Researcher: How does a nanobody grip a site that combines a helix carrying both charges, exposed strand backbone and small nonpolar side chains? The target is a DUF1652 domain-containing protein from Pseudomonas.

Target sequence: MTHFTRGEIEALLQHNHPGFRFNCCRQLDGCYAISLRHPSQGRAPTTVVGISGEELCTAEQVESLGQELIRTYAAA

Starting nanobody, numbered sequentially along the chain: QVQLVESGGGLVQAGGSLRLSCVVSGSISSNNIMGWYRQAPGKQRELVAAILSNGSRAYVDSVKGRFTISKDNAKKTVYLQMNSLKPEDTADYFCNLLDLGENDYVVWGQGTQVTVSS

The predicted pose of the binder on its target:
């Protein structure tokens, strides 16, 4: 379980990666959905789901997740 | 030198299931992301599912609840179980390794075609 709200997670992701646009939502099953897009690239956003709050308990965990999601986005 | 070999693609009726396999050869760091991507004709390649470096699993919204990514470390194999297949899942499916170790490199498989008929 994380002490961050969805808005705090979103802000942490957004602050450290200003070239991307992140949205974070908590879903009915208690997991998180994170959308990311790069506005200058004209690609549709990528939304990943199933992220456990246990992976989002510290700023370091959120930053690591953000970096890895960007890598999966860039690999596409 | 690391190689990825996919298998398990084919032709299946809508509503059916397939299981894709990706066998990893060579040594990889424990700090890696393995995933499945797909590309339909005329479309950009897109992420389908990934296992992140800490073991977390992430899925694109369109496949959540229908597809499951997993791995078997003893067999060095990553799987994609695809259930409730739809014609829009028709694509070439690629296994991908992002090795985030000291050398930080990317490997792609050759792809395996999945065709879902209505």
């Amino acid at each position: 379980m994380t002490h961050f709200t969805r808005g705090e997670i979103e802000a942490l992701l957004q602050h450290n990666h200003p070239g991307f646009r992140f949205n974070c939502c908590r879903q009915l099953d208690g997991c998180y959905a994170i959308s990311l897009r790069h506005p200058s690239q004209g690609r549709a956003p990528t939304t990943v789901v199933g992220i456990s709050g246990e992976e989002l308990c510290t700023a370091e965990q959120v930053e690591s997740l953000g970096q890895e999601l960007i890598r999966t986005y860039a690999a596409a | 030198q690391v190689q990825l070999v996919e298998s398990g693609g084919g032709l299946v009726q809508a509503g059916g299931s397939l299981r894709l396999s990706c066998v990893v050869s060579g040594s990889i760091s424990s700090n890696n992301i393995m995933g499945w991507y797909r590309q339909a004709p005329g479309k950009q390649r897109e992420l389908v599912a990934a296992i992140l470096s800490n073991g977390s699993r992430a899925y694109v919204d369109s496949v959540k609840g229908r597809f499951t990514i997993s791995k078997d470390n003893a067999k060095k194999t990553v799987y994609l179980q695809m259930n409730s297949l739809k014609p829009e899942d028709t694509a070439d499916y690629f296994c991908n390794l992002l090795d985030l170790g000291e050398n930080d490199y990317v490997v792609w498989g050759q792809g395996t075609q999945v065709t879902v008929s209505s």

Modeller: It has to satisfy the polar groups it buries while fitting closely over the rest. At the start, its CDRs and framework meet the target's helix from E68 to A75, and binder Y59 and D61 form backbone hydrogen bonds with target V49 and T47. Structures and outcomes alike are computed, with each effect resting on a prediction model's score for the interface. Each mutant is compared with the reference, the best design so far.

Researcher: What about Y to T at position 59 in CDR2, with L to K at position 98 in CDR3?

Modeller: That mutant comes out far behind in the prediction. Y59 pairs with target V49, and L98 rests against target R71 and T72. No reliable pose emerges for the mutant. Lysine might be repelled by R71, but either mutation could be responsible.

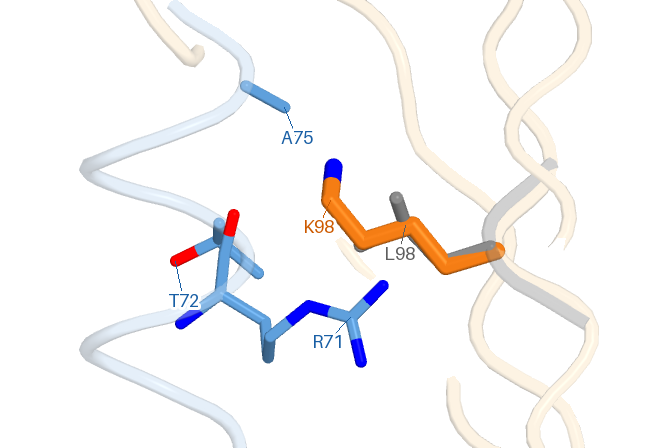
L to K at position 98, overlaid on the reference pose near target R71, T72 and A75, with the old side chain gray, the new orange and target residues blue. Dashes in these pictures mark polar contacts in a single prediction; a bond that most other predictions lack is treated as absent in the text.

Researcher: And A to F at position 58 in CDR2?

Modeller: It is strongly disfavored by the calculation, and the binder's placement becomes uncertain. The methyl of A58 sits against target V48, so a phenyl ring may not fit in this arrangement.

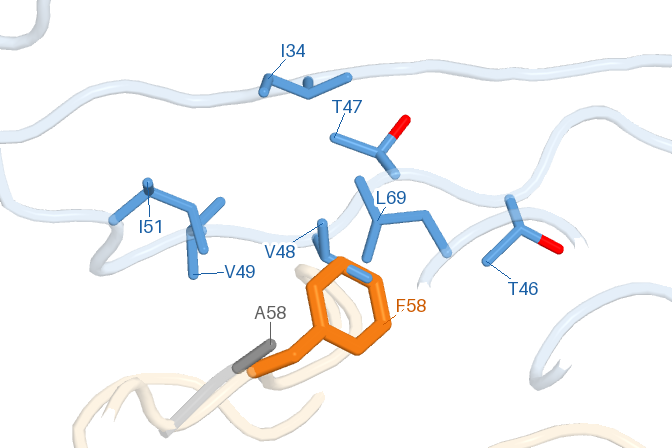
A to F at position 58, overlaid on the reference pose near target T46 through V49.

Researcher: How about I to W at position 33 in CDR1, with Y to R at position 59?

Modeller: The pair is predicted to impair binding severely. I33 lies against target E68 and T72, where tryptophan could crowd the helix, while arginine puts a charge beside the strand pairing. Without a dependable pose, both explanations are guesses.

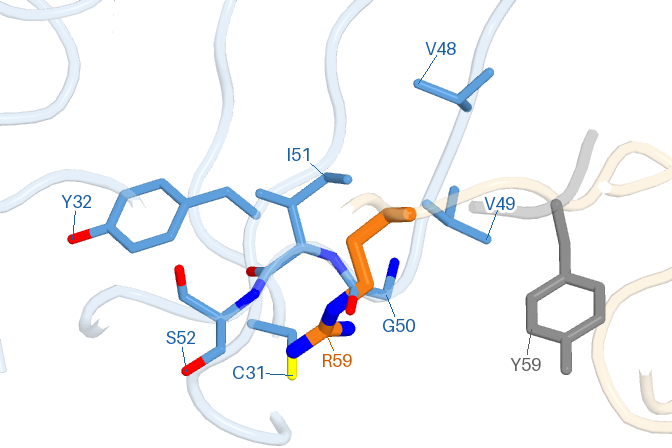
Y to R at position 59, overlaid on the reference pose near target V48 through S52.

Researcher: What of L to K at position 98 with D to Q at position 104, both in CDR3?

Modeller: This mutant is inferior by the score. K98 keeps contact with target R71 but leaves T72, and neutral Q104 gives up the salt bridge to R71. The binder shifts, gaining backbone bonds to the target's strand while losing contacts with its E55, E68 and A76. Adding positive charge and removing negative charge beside an arginine plausibly costs more than those gains repay.

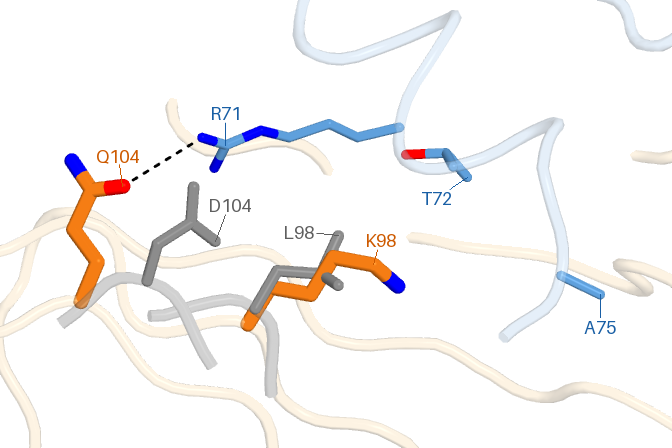
L to K at position 98 and D to Q at position 104, with target R71, T72 and A75.

Researcher: And S to H at position 53 in CDR2, with D to Y at position 104?

Modeller: The calculation disfavors it heavily. Binder S53 bonds to target E68 through both backbone and hydroxyl, whereas histidine keeps only the backbone bond. Y104 finds no lasting partner in place of the salt bridge, and binder L100 comes off E68. Both helix charges lose partners, so neither mutation can be singled out.

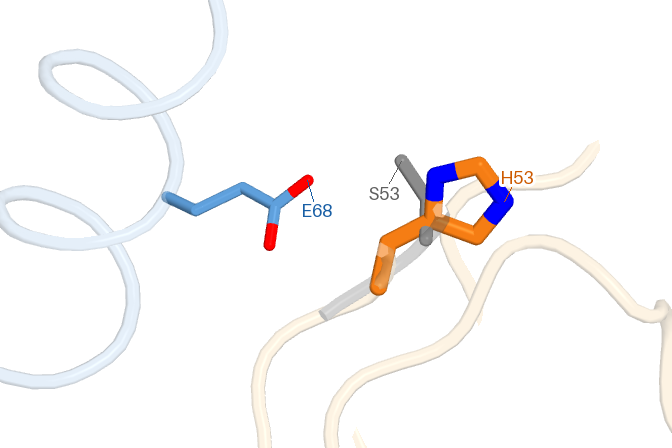
S to H at position 53, with target E68.

Researcher: What does R to E at position 57 in CDR2 do?

Modeller: It is predicted to be very harmful, leaving no credible pose. R57 only grazes target V49, G50 and I51, so the contacts don't explain this. The charge reversal may be unwelcome near an acidic target surface.

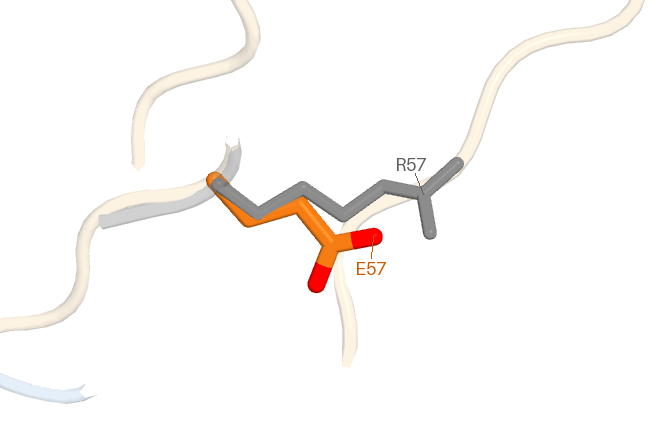
R to E at position 57, overlaid on the reference pose, with no target residue close enough to draw.

Researcher: How about Y to F at position 59, with V to I at position 106 in CDR3?

Modeller: Together they are predicted to be harmless, with no real gain. F59 retains the backbone bond to target V49, suggesting the tyrosine hydroxyl is dispensable. Position 106 stays peripheral, brushing target A75 instead of R71.

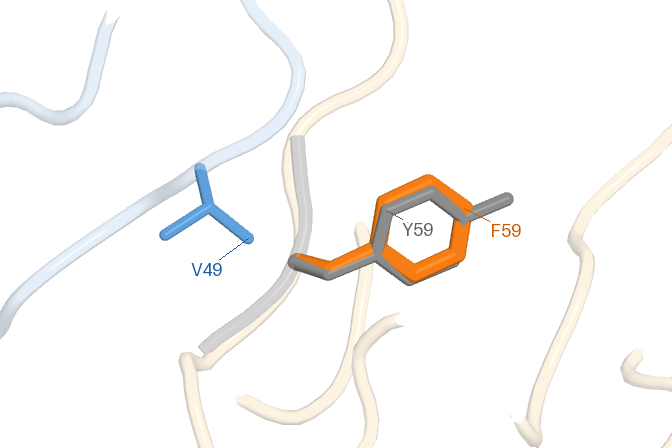
Y to F at position 59, with target V49.

Researcher: And L to I at position 98?

Modeller: It comes out ahead in the prediction and becomes the reference. I98 still lies against target R71, though both it and binder I33 lose contact with target T72. The contacts offer no clear reason for the gain. Isoleucine branches nearer the backbone and may better support the local conformation.

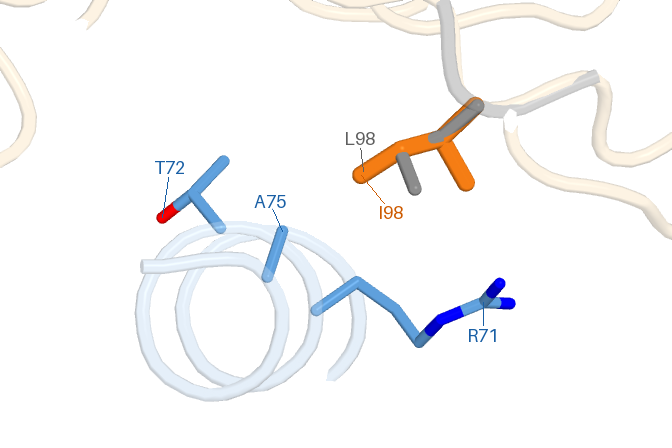
L to I at position 98, with target R71, T72 and A75.

Researcher: What about A to G at position 58, with Y to W at position 59?

Modeller: That is far inferior by the score. W59 preserves the backbone bond to target V49, but glycine has no methyl to press against target V48, and binder L47 loses target T72. Lost packing, added flexibility or the larger ring could each contribute.

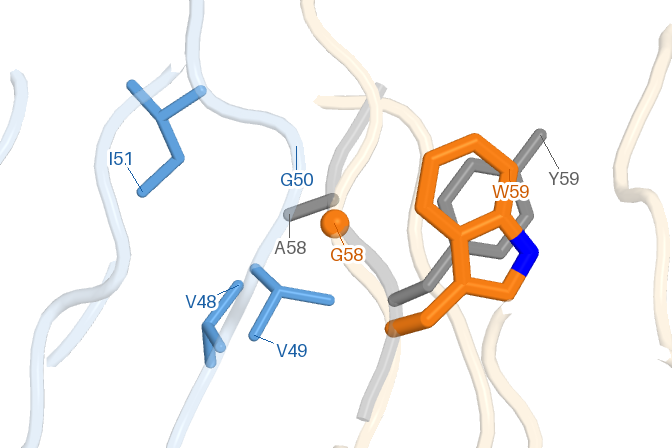
A to G at position 58 and Y to W at position 59, with target V48 through I51.

Researcher: And L to S at position 52 in CDR2, with L to I at position 100 in CDR3?

Modeller: The mutant falls far behind in the prediction and has no trustworthy pose. Both leucines lie against target E68. Shrinking one and reshaping the other may remove the nonpolar cover around that glutamate.

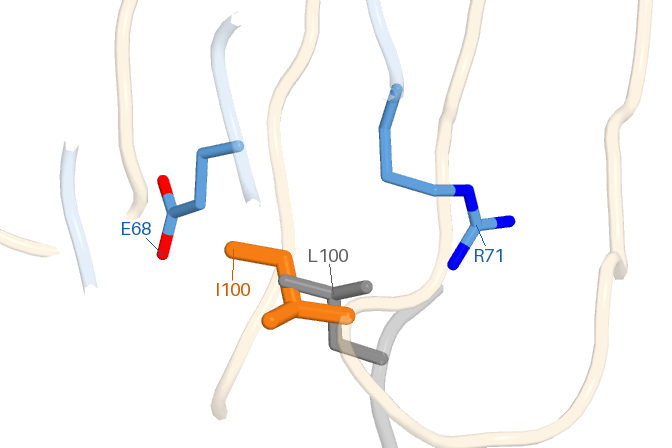
L to I at position 100, overlaid on the reference pose near target E68 and R71.

Researcher: How does N to Y at position 96, at the base of CDR3, fare?

Modeller: It is predicted to impair binding greatly. N96 hardly reaches target A75. Tyrosine does reach target T72, but binder Y37 loses its packing against A75, so the added bulk seems to disturb an existing fit.

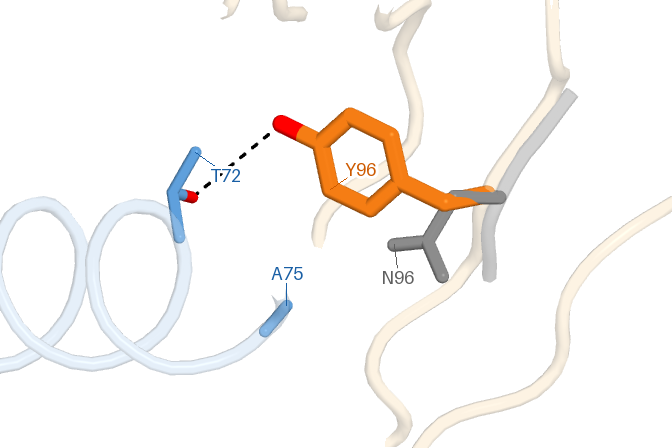
N to Y at position 96, with target T72 and A75.

Researcher: What about N to R at position 96, with L to I at position 100?

Modeller: The calculation disfavors that pair. R96 hydrogen-bonds to the backbone of target R71, A74 and A76, but I100 only skims target E68. The binder shifts, its L52 moves from E68 to T72, and its Y59 loses the bond to target V49. The new bonds apparently fail to compensate.

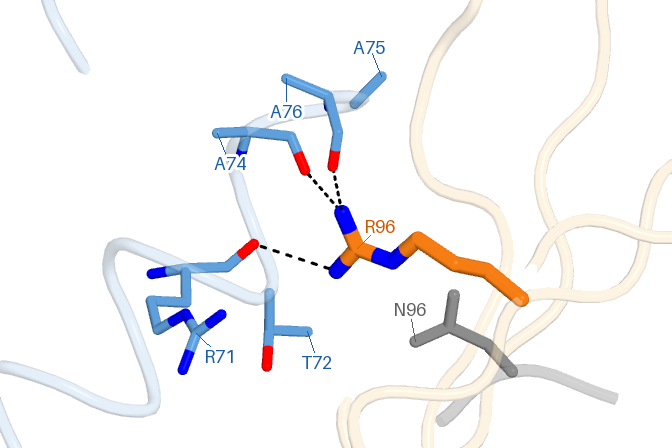
N to R at position 96, with target R71, T72 and A74 through A76.

Researcher: And S to G at position 56 in CDR2?

Modeller: It is level with the reference by the score and is not kept. In this background, serine and glycine alike make only marginal contact with target E55. Binder N54 loses its hydrogen bond to E55, which suggests that bond matters little.

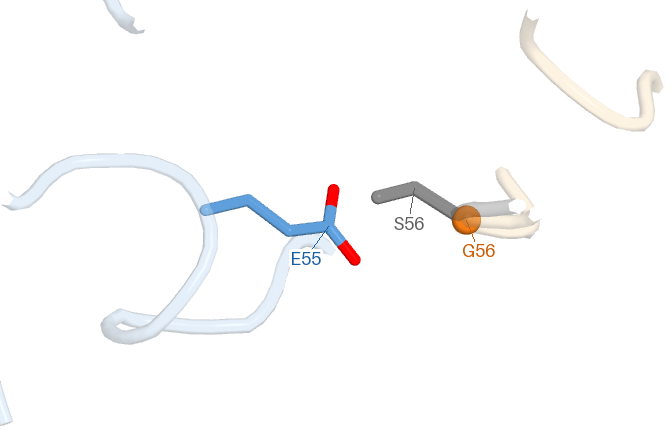
S to G at position 56, with target E55.

Researcher: How about S to Y at position 56, with V to G at position 106?

Modeller: This is predicted to be harmful. Y56 lies against target I51 and E55 and bonds to the backbone of target G50 and I51. However, binder A58 leaves target V48, N54 loses E55, and G106 has no stable contact. The ring may displace CDR2, or glycine may loosen CDR3.

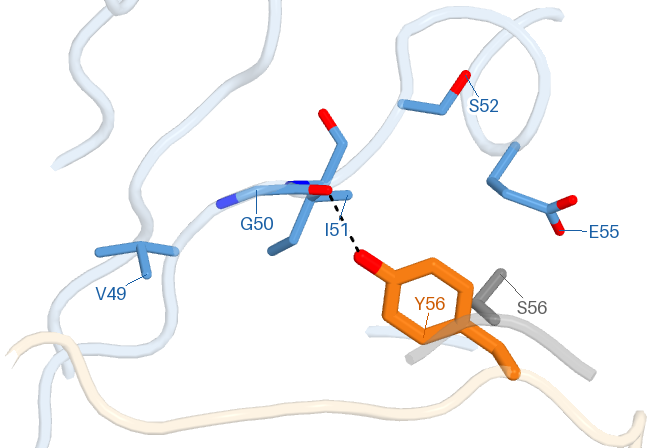
S to Y at position 56, with target V49 through S52 and E55.

Researcher: What about S to G at position 56, with A to F at position 58?

Modeller: This mutant is superior by the score and becomes the reference. The binder repositions, and F58 nestles against target T46, T72 and A76, between strand and helix. Binder L47 takes over target A75 and A76 from Y37, which also loses its hydrogen bond to target T72, and binder L52 gains target V48. G56, just brushing the strand, may give the loop freedom to seat the ring. That is an inference, since the earlier mutant with F58 also lacked I98.

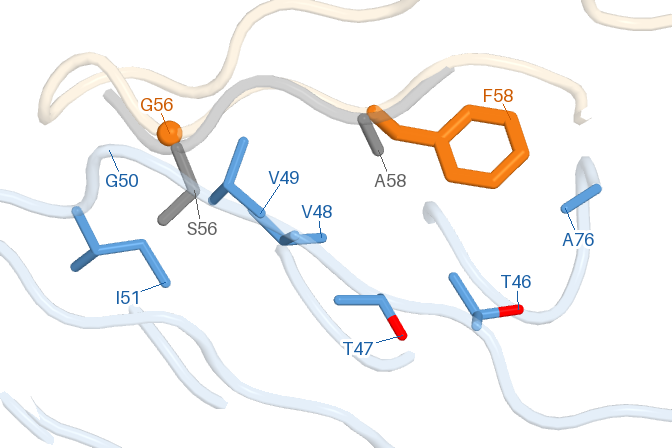
A to F at position 58 and S to G at position 56, with the old binder overlaid on the new pose near target T46 through I51 and A76.

Researcher: And I to A at position 98?

Modeller: It is predicted to be neutral, so isoleucine stays. In the shifted pose, either side chain makes only slight contact with target R71, so bulk here seems to matter little.

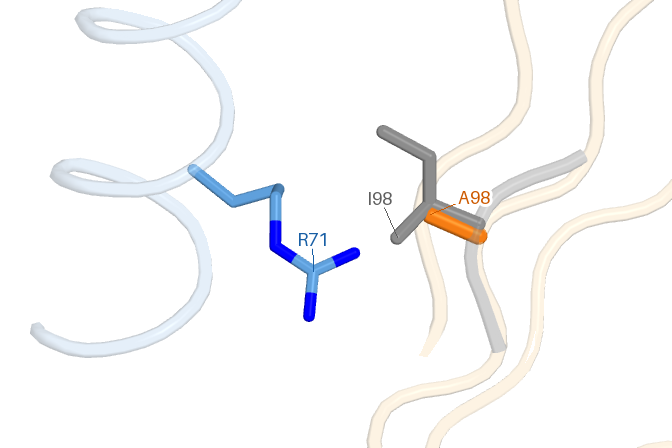
I to A at position 98, with target R71.

Researcher: Which design is best overall?

Modeller: The one carrying G56, F58 and I98, which comes out far ahead of the start, with a confidently predicted interface.

Final sequence: QVQLVESGGGLVQAGGSLRLSCVVSGSISSNNIMGWYRQAPGKQRELVAAILSNGGRFYVDSVKGRFTISKDNAKKTVYLQMNSLKPEDTADYFCNLIDLGENDYVVWGQGTQVTVSS

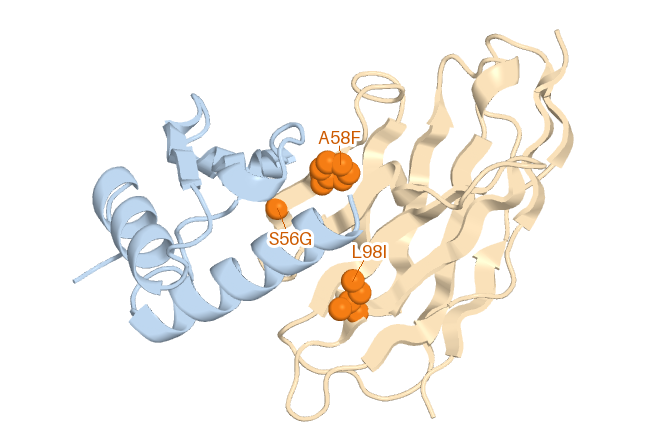
The final complex, with the target pale blue, the binder pale orange and side chains that differ from the start as orange spheres.

Researcher: What does this target want from a binder?

Modeller: The predictions favor partners for both helix charges: small hydrogen-bonding residues at binder positions 31 and 53 for target E68, and an acid at 104 for target R71. Binder I33, L52 and L100 supply aliphatic packing around that stretch, while L47 covers target A75 and A76. Binder R57 pairs its backbone with target V49, and an aromatic ring at 58 bridges strand and helix, though it is favored only alongside G56 and I98.

The calculations argue against an acid at 57 and tyrosine at 96. Less certainly, because those mutations come in pairs, they disfavor lysine at 98 and giving up S53, D104 or the leucines beside target E68. Extra contacts tend not to pay when they disturb the packing already there.